# Minibinder design against an alphaproteobacterial response regulator

The target was a response regulator from Alphaproteobacteria, possibly a single domain of the full protein. Its binding site spanned helices, a strand and nearby loops, with exposed hydrophobic side chains among several arginines.

Target sequence: MPPNARTKRIFIAEDDRNLLELLTTRLDLAGYATSFGRDGWEALEGIHSTRPAAIVLDVNMPRLDGFGVLRHLRKSPAVSNIPVMMLTARNAPNDIREALALGAKDYLAKPFNDAMLLARVARLLRPRPTAPPIVSNEVLL

Starting binder sequence: ETVDVELDKDSPFTILSVEIEKADDGTRNVMIELKVGGTELVLIVEIDKDGRADDFVVLLTPAERDYNEKVTVTLNGVKYLVQFTIKKQ

Predicted starting complex, target first:
Amino acid sequence: MPPNARTKRIFIAEDDRNLLELLTTRLDLAGYATSFGRDGWEALEGIHSTRPAAIVLDVNMPRLDGFGVLRHLRKSPAVSNIPVMMLTARNAPNDIREALALGAKDYLAKPFNDAMLLARVARLLRPRPTAPPIVSNEVLL
Amino acid sequence: ETVDVELDKDSPFTILSVEIEKADDGTRNVMIELKVGGTELVLIVEIDKDGRADDFVVLLTPAERDYNEKVTVTLNGVKYLVQFTIKKQ
């Protein structure tokens, strides 16, 4: 029986078992369905098969790192529009720039708390805001 | 392509850099590196090809207190008022 149609599936690509357990536990408690992969190739396979609503993608993974996964996703029309948040201990502006150029929609540095994780995941899932009218966006400064 | 970034007059933040990155789908990412006290962060303002905007914050160092601030981004003559928050870690 498929999951409840309202339940959003979050895919987690993370090779660290402790962090993976933390992420799945927190997201499960918040009401999300979760799936995971523990390296970049596992993640690509799982993302294609589960077609999640959003992806939490650690940069540092064996075999194929998070940037490699993101590049593959962008080339596959079936999954290229799924929003991705990069998760990493590295907070270098160059890494942020690369993730954004490859189409990542958010970037969360370690360490983080539950509120940060949940807020950022919720942001991934919300519809993109409509183009603001110039009046509401800023002639009104 | 022109971009300008202004802080509110009373803002405790300092702008360290402003860069634009164009994504493969035509989205412009305005990357604004900011500092306040010992806290450094990057504010990313995403503006798609149709002018729809969104934003998010990446902390580079732990936040020592809460902030709720505004920044004005002008891209090619269009102004975007961006309100962002930082929670103490």
């Amino acid at each position: 029986m498929p999951p409840n149609a309202r339940t959003k599936r979050i895919f987690i690509a993370e090779d660290d078992r402790n962090l993976l357990e933390l992420l799945t536990t927190r997201l499960d408690l918040a009401g999300y369905a979760t799936s995971f992969g523990r390296d970049g190739w596992e993640a690509l396979e799982g993302i294609h098969s589960t077609r999640p609503a959003a992806i939490v993608l650690d940069v540092n993974m064996p075999r194929l790192d998070g940037f490699g996964v993101l590049r593959h996703l962008r080339k596959s029309p079936a999954v290229s529009n799924i929003p991705v948040m990069m998760l990493t201990a590295r907070n270098a502006p160059n890494d942020i720039r690369e993730a954004l150029a490859l189409g990542a929609k958010d970037y969360l540095a370690k360490p983080f708390n539950d509120a940060m994780l949940l807020a950022r995941v919720a942001r991934l899932l919300r519809p993109r805001p409509t183009a603001p009218p110039i009046v509401s966006n800023e002639v009104l400064l | 392509e022109t971009v300008d970034v202004e802080l509110d007059k009373d803002s405790p933040f300092t702008i360290l850099s402003v860069e634009i990155e164009k994504a493969d789908d035509g989205t412009r990412n305005v990357m604004i590196e900011l500092k306040v006290g010992g806290t450094e962060l990057v504010l990313i303002v995403e503006i798609d090809k149709d002018g729809r905007a969104d934003d998010f914050v990446v902390l580079l160092t732990p936040a020592e207190r809460d902030y709720n601030e505004k920044v004005t981004v002008t891209l090619n003559g269009v102004k975007y008022l961006v309100q962002f928050t930082i929670k103490k870690q």

All structures and binding effects described here were computed, and however reasonable they seem, none was measured.

## 1. Alanine 23 to leucine and tyrosine 80 to serine

This candidate scored below the starting design. Binder Ala23, on strand 2, had grazed target Leu100 and Ala101, while Tyr80, on binder strand 7, had no stable partner. The variant could not be placed reliably, leaving the cause unclear.

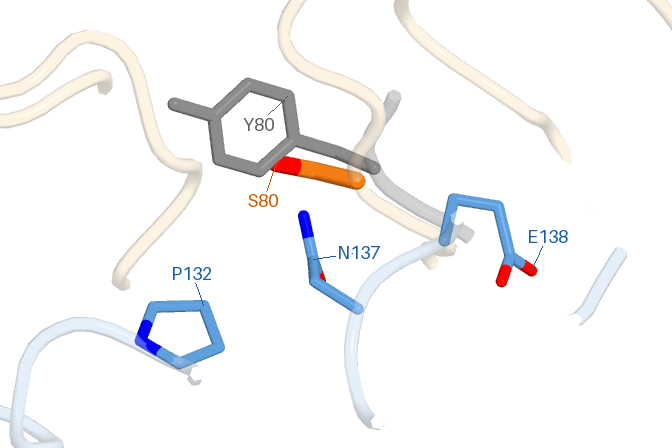
Tyrosine 80 to serine, overlaid on the earlier pose, with the old side chain gray, the new one orange and target Pro132, Asn137 and Glu138 blue. Only one of the repeated predictions is pictured each time, with dashes for its possible hydrogen bonds; the text goes by what most predictions agree on, which may be fewer bonds.

## 2. Alanine 23 to leucine

Alone, this substitution also underperformed the starting design in silico. No dependable pose emerged, but leucine may have been too bulky beside target Leu100 and Ala101.

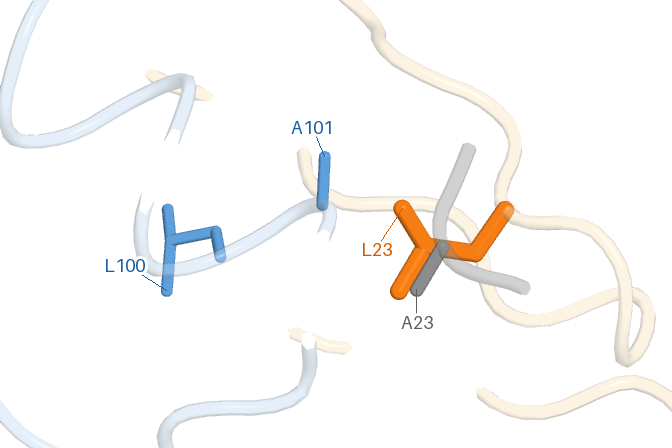
Alanine 23 to leucine, overlaid on the earlier pose beside target Leu100 and Ala101.

## 3. Aspartate 24 to proline

Proline was predicted to strengthen binding greatly, and this candidate became the running best. In a binder loop, Asp24 had only brushed target Ala101, whereas Pro24 rested against target Leu102 and Gly103. Binder Glu21 also gained contact with target Leu100 and lost its salt bridge to Arg97. Proline probably stiffened the loop and suited this uncharged patch better than a carboxylate did.

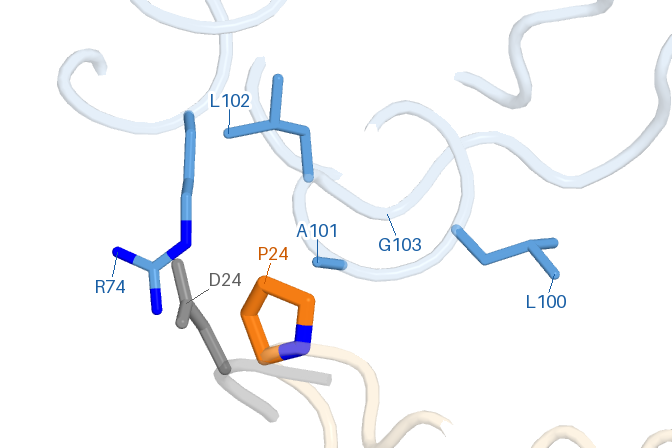
Aspartate 24 to proline, with target Ala101, Leu102 and Gly103.

## 4. Valine 57 to glutamine and leucine 60 to threonine

The calculation strongly disfavored this pair relative to the running best. The backbone of Val57, on binder strand 5, had hydrogen-bonded to target Arg120, and Leu60 in the following loop had met target Asn91 through packing and a backbone hydrogen bond. With no trustworthy new pose, disruption of this strand was only a possible explanation.

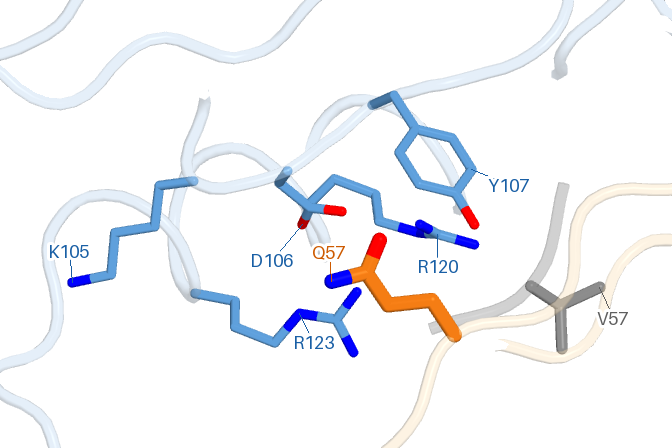
Valine 57 to glutamine, with target Tyr107, Arg120 and Arg123.

## 5. Asparagine 29 to leucine and arginine 52 to phenylalanine

Together these scored far below the running best. Asn29, on binder strand 3, had lain against target Leu100, and Arg52, on binder strand 5, had skimmed the target loop from Pro129 to Ala131. Both replacements were hydrophobic, but the complex was too uncertain to show what either did.

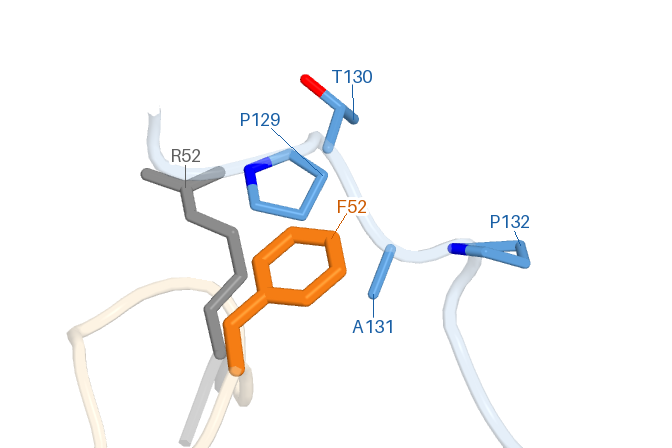
Arginine 52 to phenylalanine, overlaid on the earlier pose near target Pro129, Thr130 and Ala131.

## 6. Valine 58 to glycine and tyrosine 80 to tryptophan

This combination was predicted to be highly damaging. Val58, on binder strand 5, had packed against target Ile96 and Tyr107, and binder Tyr80 against target Val139. No reliable pose was obtained. Glycine removes a side chain and tends to destabilize strands, making it a plausible cause, although the tryptophan could have contributed.

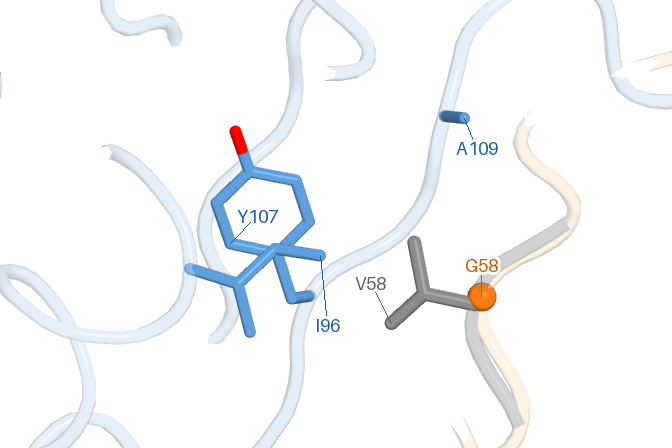
Valine 58 to glycine, overlaid on the earlier pose with target Ile96, Tyr107 and Ala109.

## 7. Aspartate 54 to alanine

Alanine was predicted to weaken binding sharply. Asp54, on binder strand 5, had formed salt bridges with target Arg123 and Arg126; Ala54 merely grazed target Arg128 and Pro129. Binder Glu46 also lost its bridge to target Arg123. This basic cluster apparently needed the negative charge opposite it.

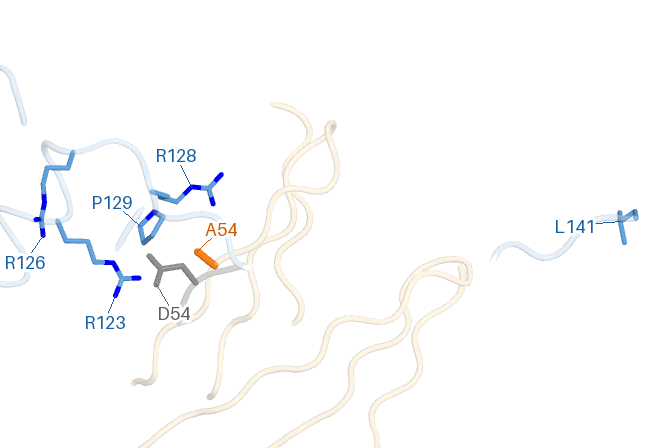
Aspartate 54 to alanine, with target Arg123, Arg126, Arg128 and Pro129.

## 8. Leucine 81 to valine and valine 82 to tryptophan

The candidate underperformed the running best in silico. On binder strand 7, Leu81 had made backbone hydrogen bonds with target Val139 and Leu141 and packed against Leu140, while binder Val82 touched target Leu141. The new valine only brushed target Ile134, and the tryptophan found no lasting partner. Losing the target's tail seemingly outweighed new contacts at its Arg128 and Pro129.

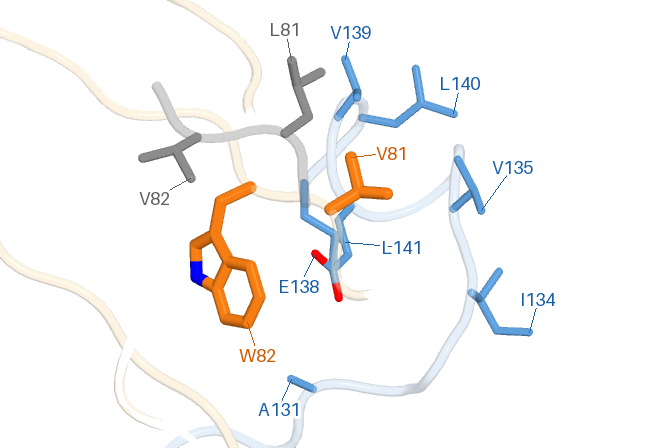
Leucine 81 to valine and valine 82 to tryptophan, with target Ile134, Val139, Leu140 and Leu141.

## 9. Proline 24 to glutamate and glutamate 33 to tyrosine

These substitutions were heavily disfavored by the calculation. Binder Glu24 exchanged proline's contacts for a salt bridge to target Arg74 and a backbone hydrogen bond with Ala101. On binder strand 3, Glu33 had scarcely reached target Pro93, whereas Tyr33 hydrogen-bonded to target Arg97. The added polar bonds may not have repaid the loss of proline's rigidity and of packing between binder Val42 and target Ile96.

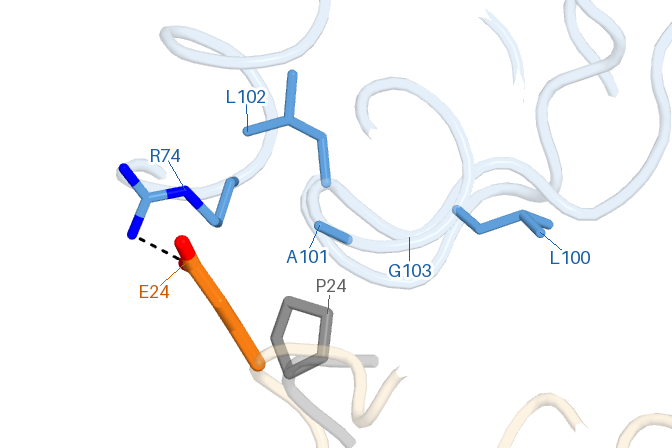
Proline 24 to glutamate, with target Arg74, Ala101, Leu102 and Gly103.

## 10. Isoleucine 44 to valine and glycine 51 to aspartate

This pair scored above the running best, and both substitutions were carried forward. Val44, on binder strand 4, kept isoleucine's contact with target Leu100, which binder Phe56 now reached too. Position 51, on binder strand 5, had no consistent contact before or after. Valine may have made room for the ring, or aspartate may have complemented the basic site from a distance.

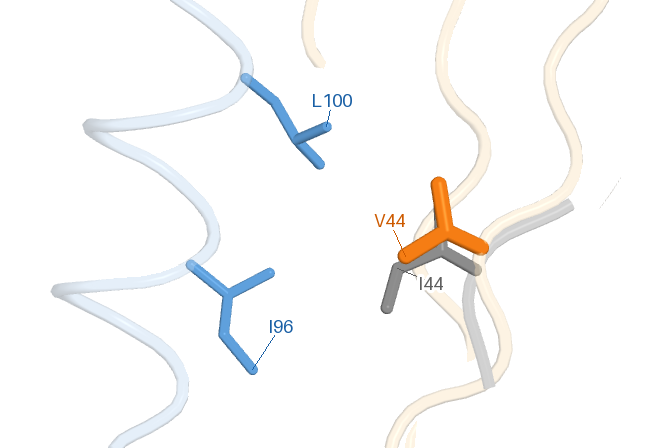
Isoleucine 44 to valine, with target Ile96 and Leu100.

## 11. Methionine 31 to isoleucine and phenylalanine 56 to leucine

Predicted binding became much weaker. On binder strand 3, Ile31 kept methionine's contacts with target Arg97 and Leu100 but lost Ile96. On strand 5, Leu56 retained target Asp106 and Arg123 but lost Leu100 and Tyr107. Both replacements probably lacked the reach to cover the hydrophobic patch, though neither was tested alone.

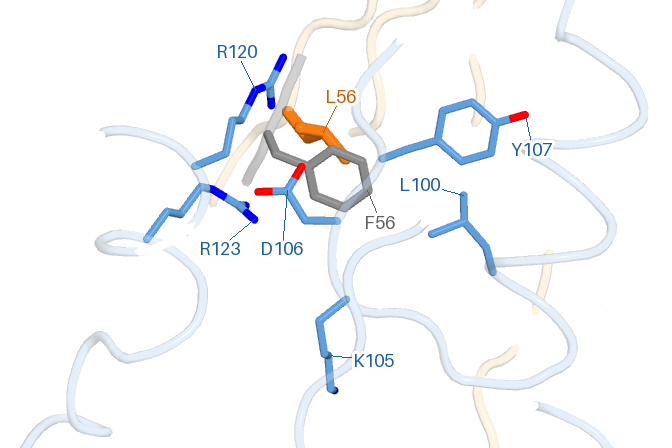
Phenylalanine 56 to leucine, with target Leu100, Asp106, Tyr107 and Arg123.

## 12. Glutamate 19 to arginine

The charge reversal scored far below the running best. Glu19, on binder strand 2, had formed a salt bridge with target Arg97, while Arg19 had no stable contact, plausibly through repulsion. The binder shifted, pairing its Glu33 and Glu40 with target Arg97 and separating its Pro24 from target Leu102.

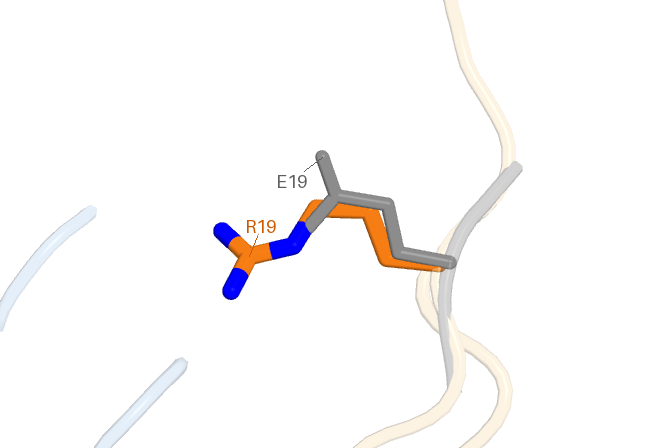
Glutamate 19 to arginine, with the old binder overlaid on the new pose and no target residue near enough to draw.

## 13. Glutamate 19 to aspartate and glutamate 46 to asparagine

The pair was predicted to be tolerated, scoring about level with the running best, which stayed in place. Binder Asp19 preserved the bridge to target Arg97. On binder strand 4, Asn46 replaced glutamate's bridges to target Arg123 and Arg128 with a backbone hydrogen bond to Arg128. Charge thus seemed dispensable at position 46.

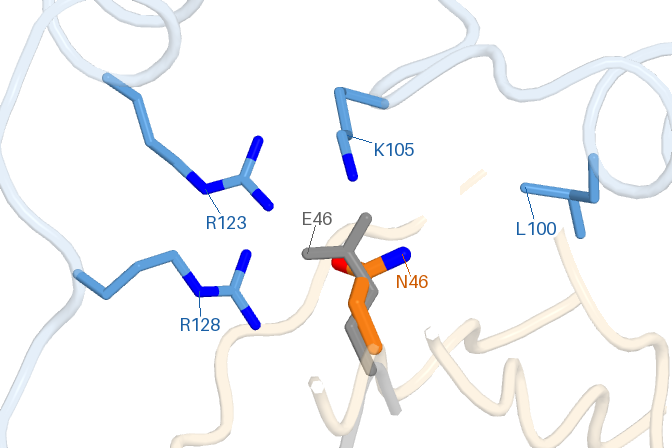
Glutamate 46 to asparagine, with target Lys105, Arg123 and Arg128.

## 14. Leucine 60 to glutamate

The calculation disfavored this substitution. Binder Leu60 had packed against target Asn91 and Pro93, with a backbone hydrogen bond to Asn91. Glutamate kept only the Pro93 contact, suggesting that a nonpolar side chain seated this loop better.

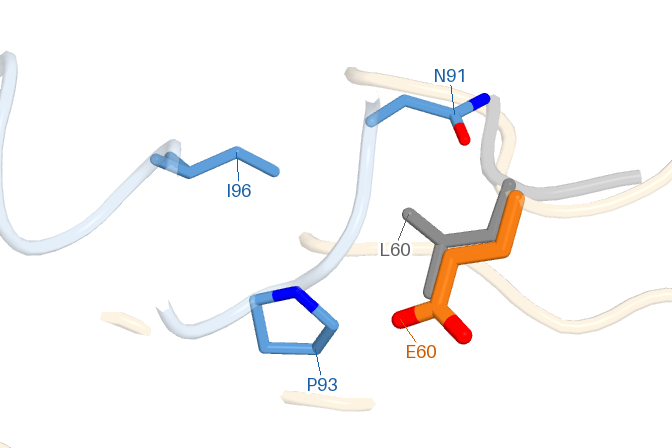
Leucine 60 to glutamate, with target Asn91, Pro93 and Ile96.

## 15. Glutamate 21 to valine and glutamate 46 to glutamine

This candidate outperformed the running best in silico and replaced it. Val21, on binder strand 2, touched target Arg97, Leu100 and Ala101, as glutamate had. Binder Gln46 traded salt bridges for hydrogen bonds to target Arg123 and the Lys105 backbone. Valine may have suited the largely nonpolar surface, and glutamine can donate hydrogen bonds that glutamate cannot, but their contributions were not separated.

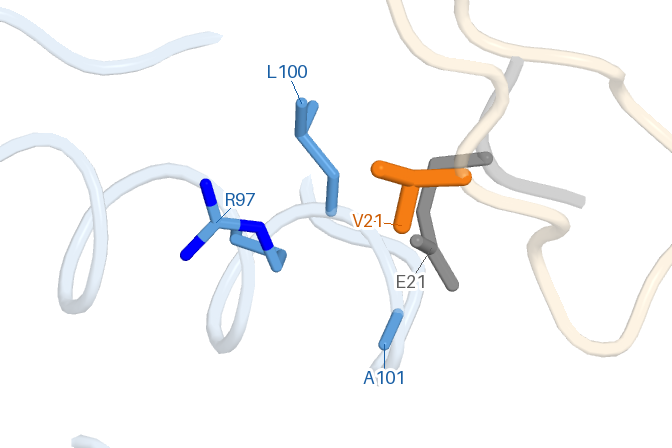
Glutamate 21 to valine, with target Arg97, Leu100 and Ala101.

## 16. Glutamate 19 to phenylalanine and valine 44 to lysine

These changes were predicted to be severely damaging. Binder Glu19 had paired with target Arg97, and binder Val44 had covered target Leu100. The variant's placement was uncertain, but removing the acid and putting a charge against the hydrophobic patch could each have been costly.

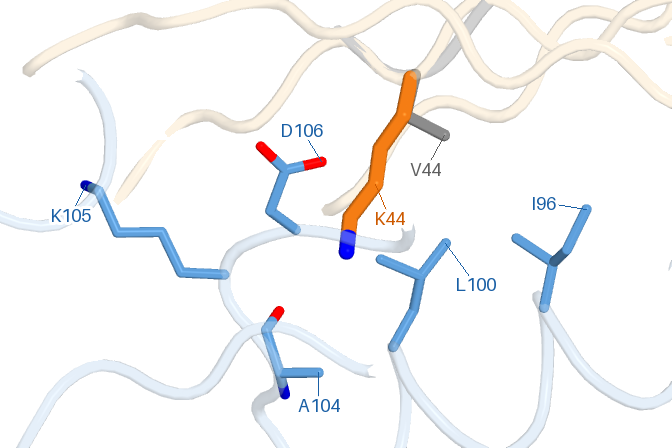
Valine 44 to lysine, overlaid on the earlier pose with target Ile96, Leu100 and Lys105.

## The best design and what the predictions favored

Candidate 15 was best overall, scoring far above the start with a confidently modelled interface. It carried Val21, Pro24, Val44, Gln46 and Asp51.

Final binder sequence: ETVDVELDKDSPFTILSVEIVKAPDGTRNVMIELKVGGTELVLVVQIDKDDRADDFVVLLTPAERDYNEKVTVTLNGVKYLVQFTIKKQ

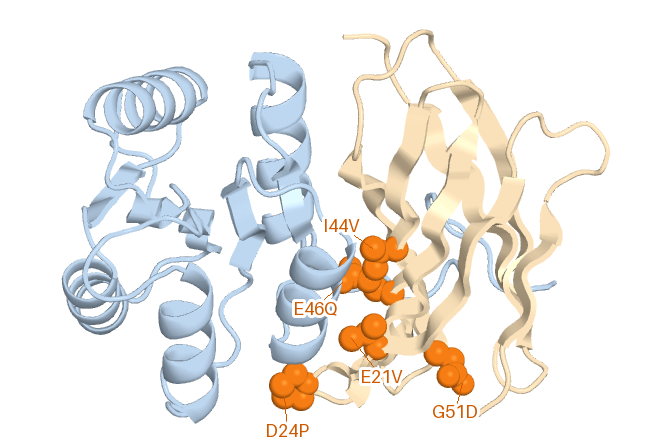
The final complex, with the target pale blue, the binder pale orange and side chains that differ from the start as orange spheres.

The predictions favored a hydrophobic sheet face over target Ile96, Leu100 and Tyr107, supplied by binder Met31, Phe56 and valines 21, 42, 44 and 58. Around it, they favored an acid at binder position 19 for target Arg97 and aspartate at binder position 54 for target Arg123 and Arg126, while a neutral amide sufficed at position 46. In the binder's loops, Pro24 and Leu60 were preferred.

The calculations argued against extra bulk at binder position 23, positive charge at 19, negative charge at 60 and loss of the acid at 54. Less certainly, since those substitutions came in pairs, they also disfavored shortening 31, 56 or 58, charging 44, and disturbing strand 7 where it met the target's tail.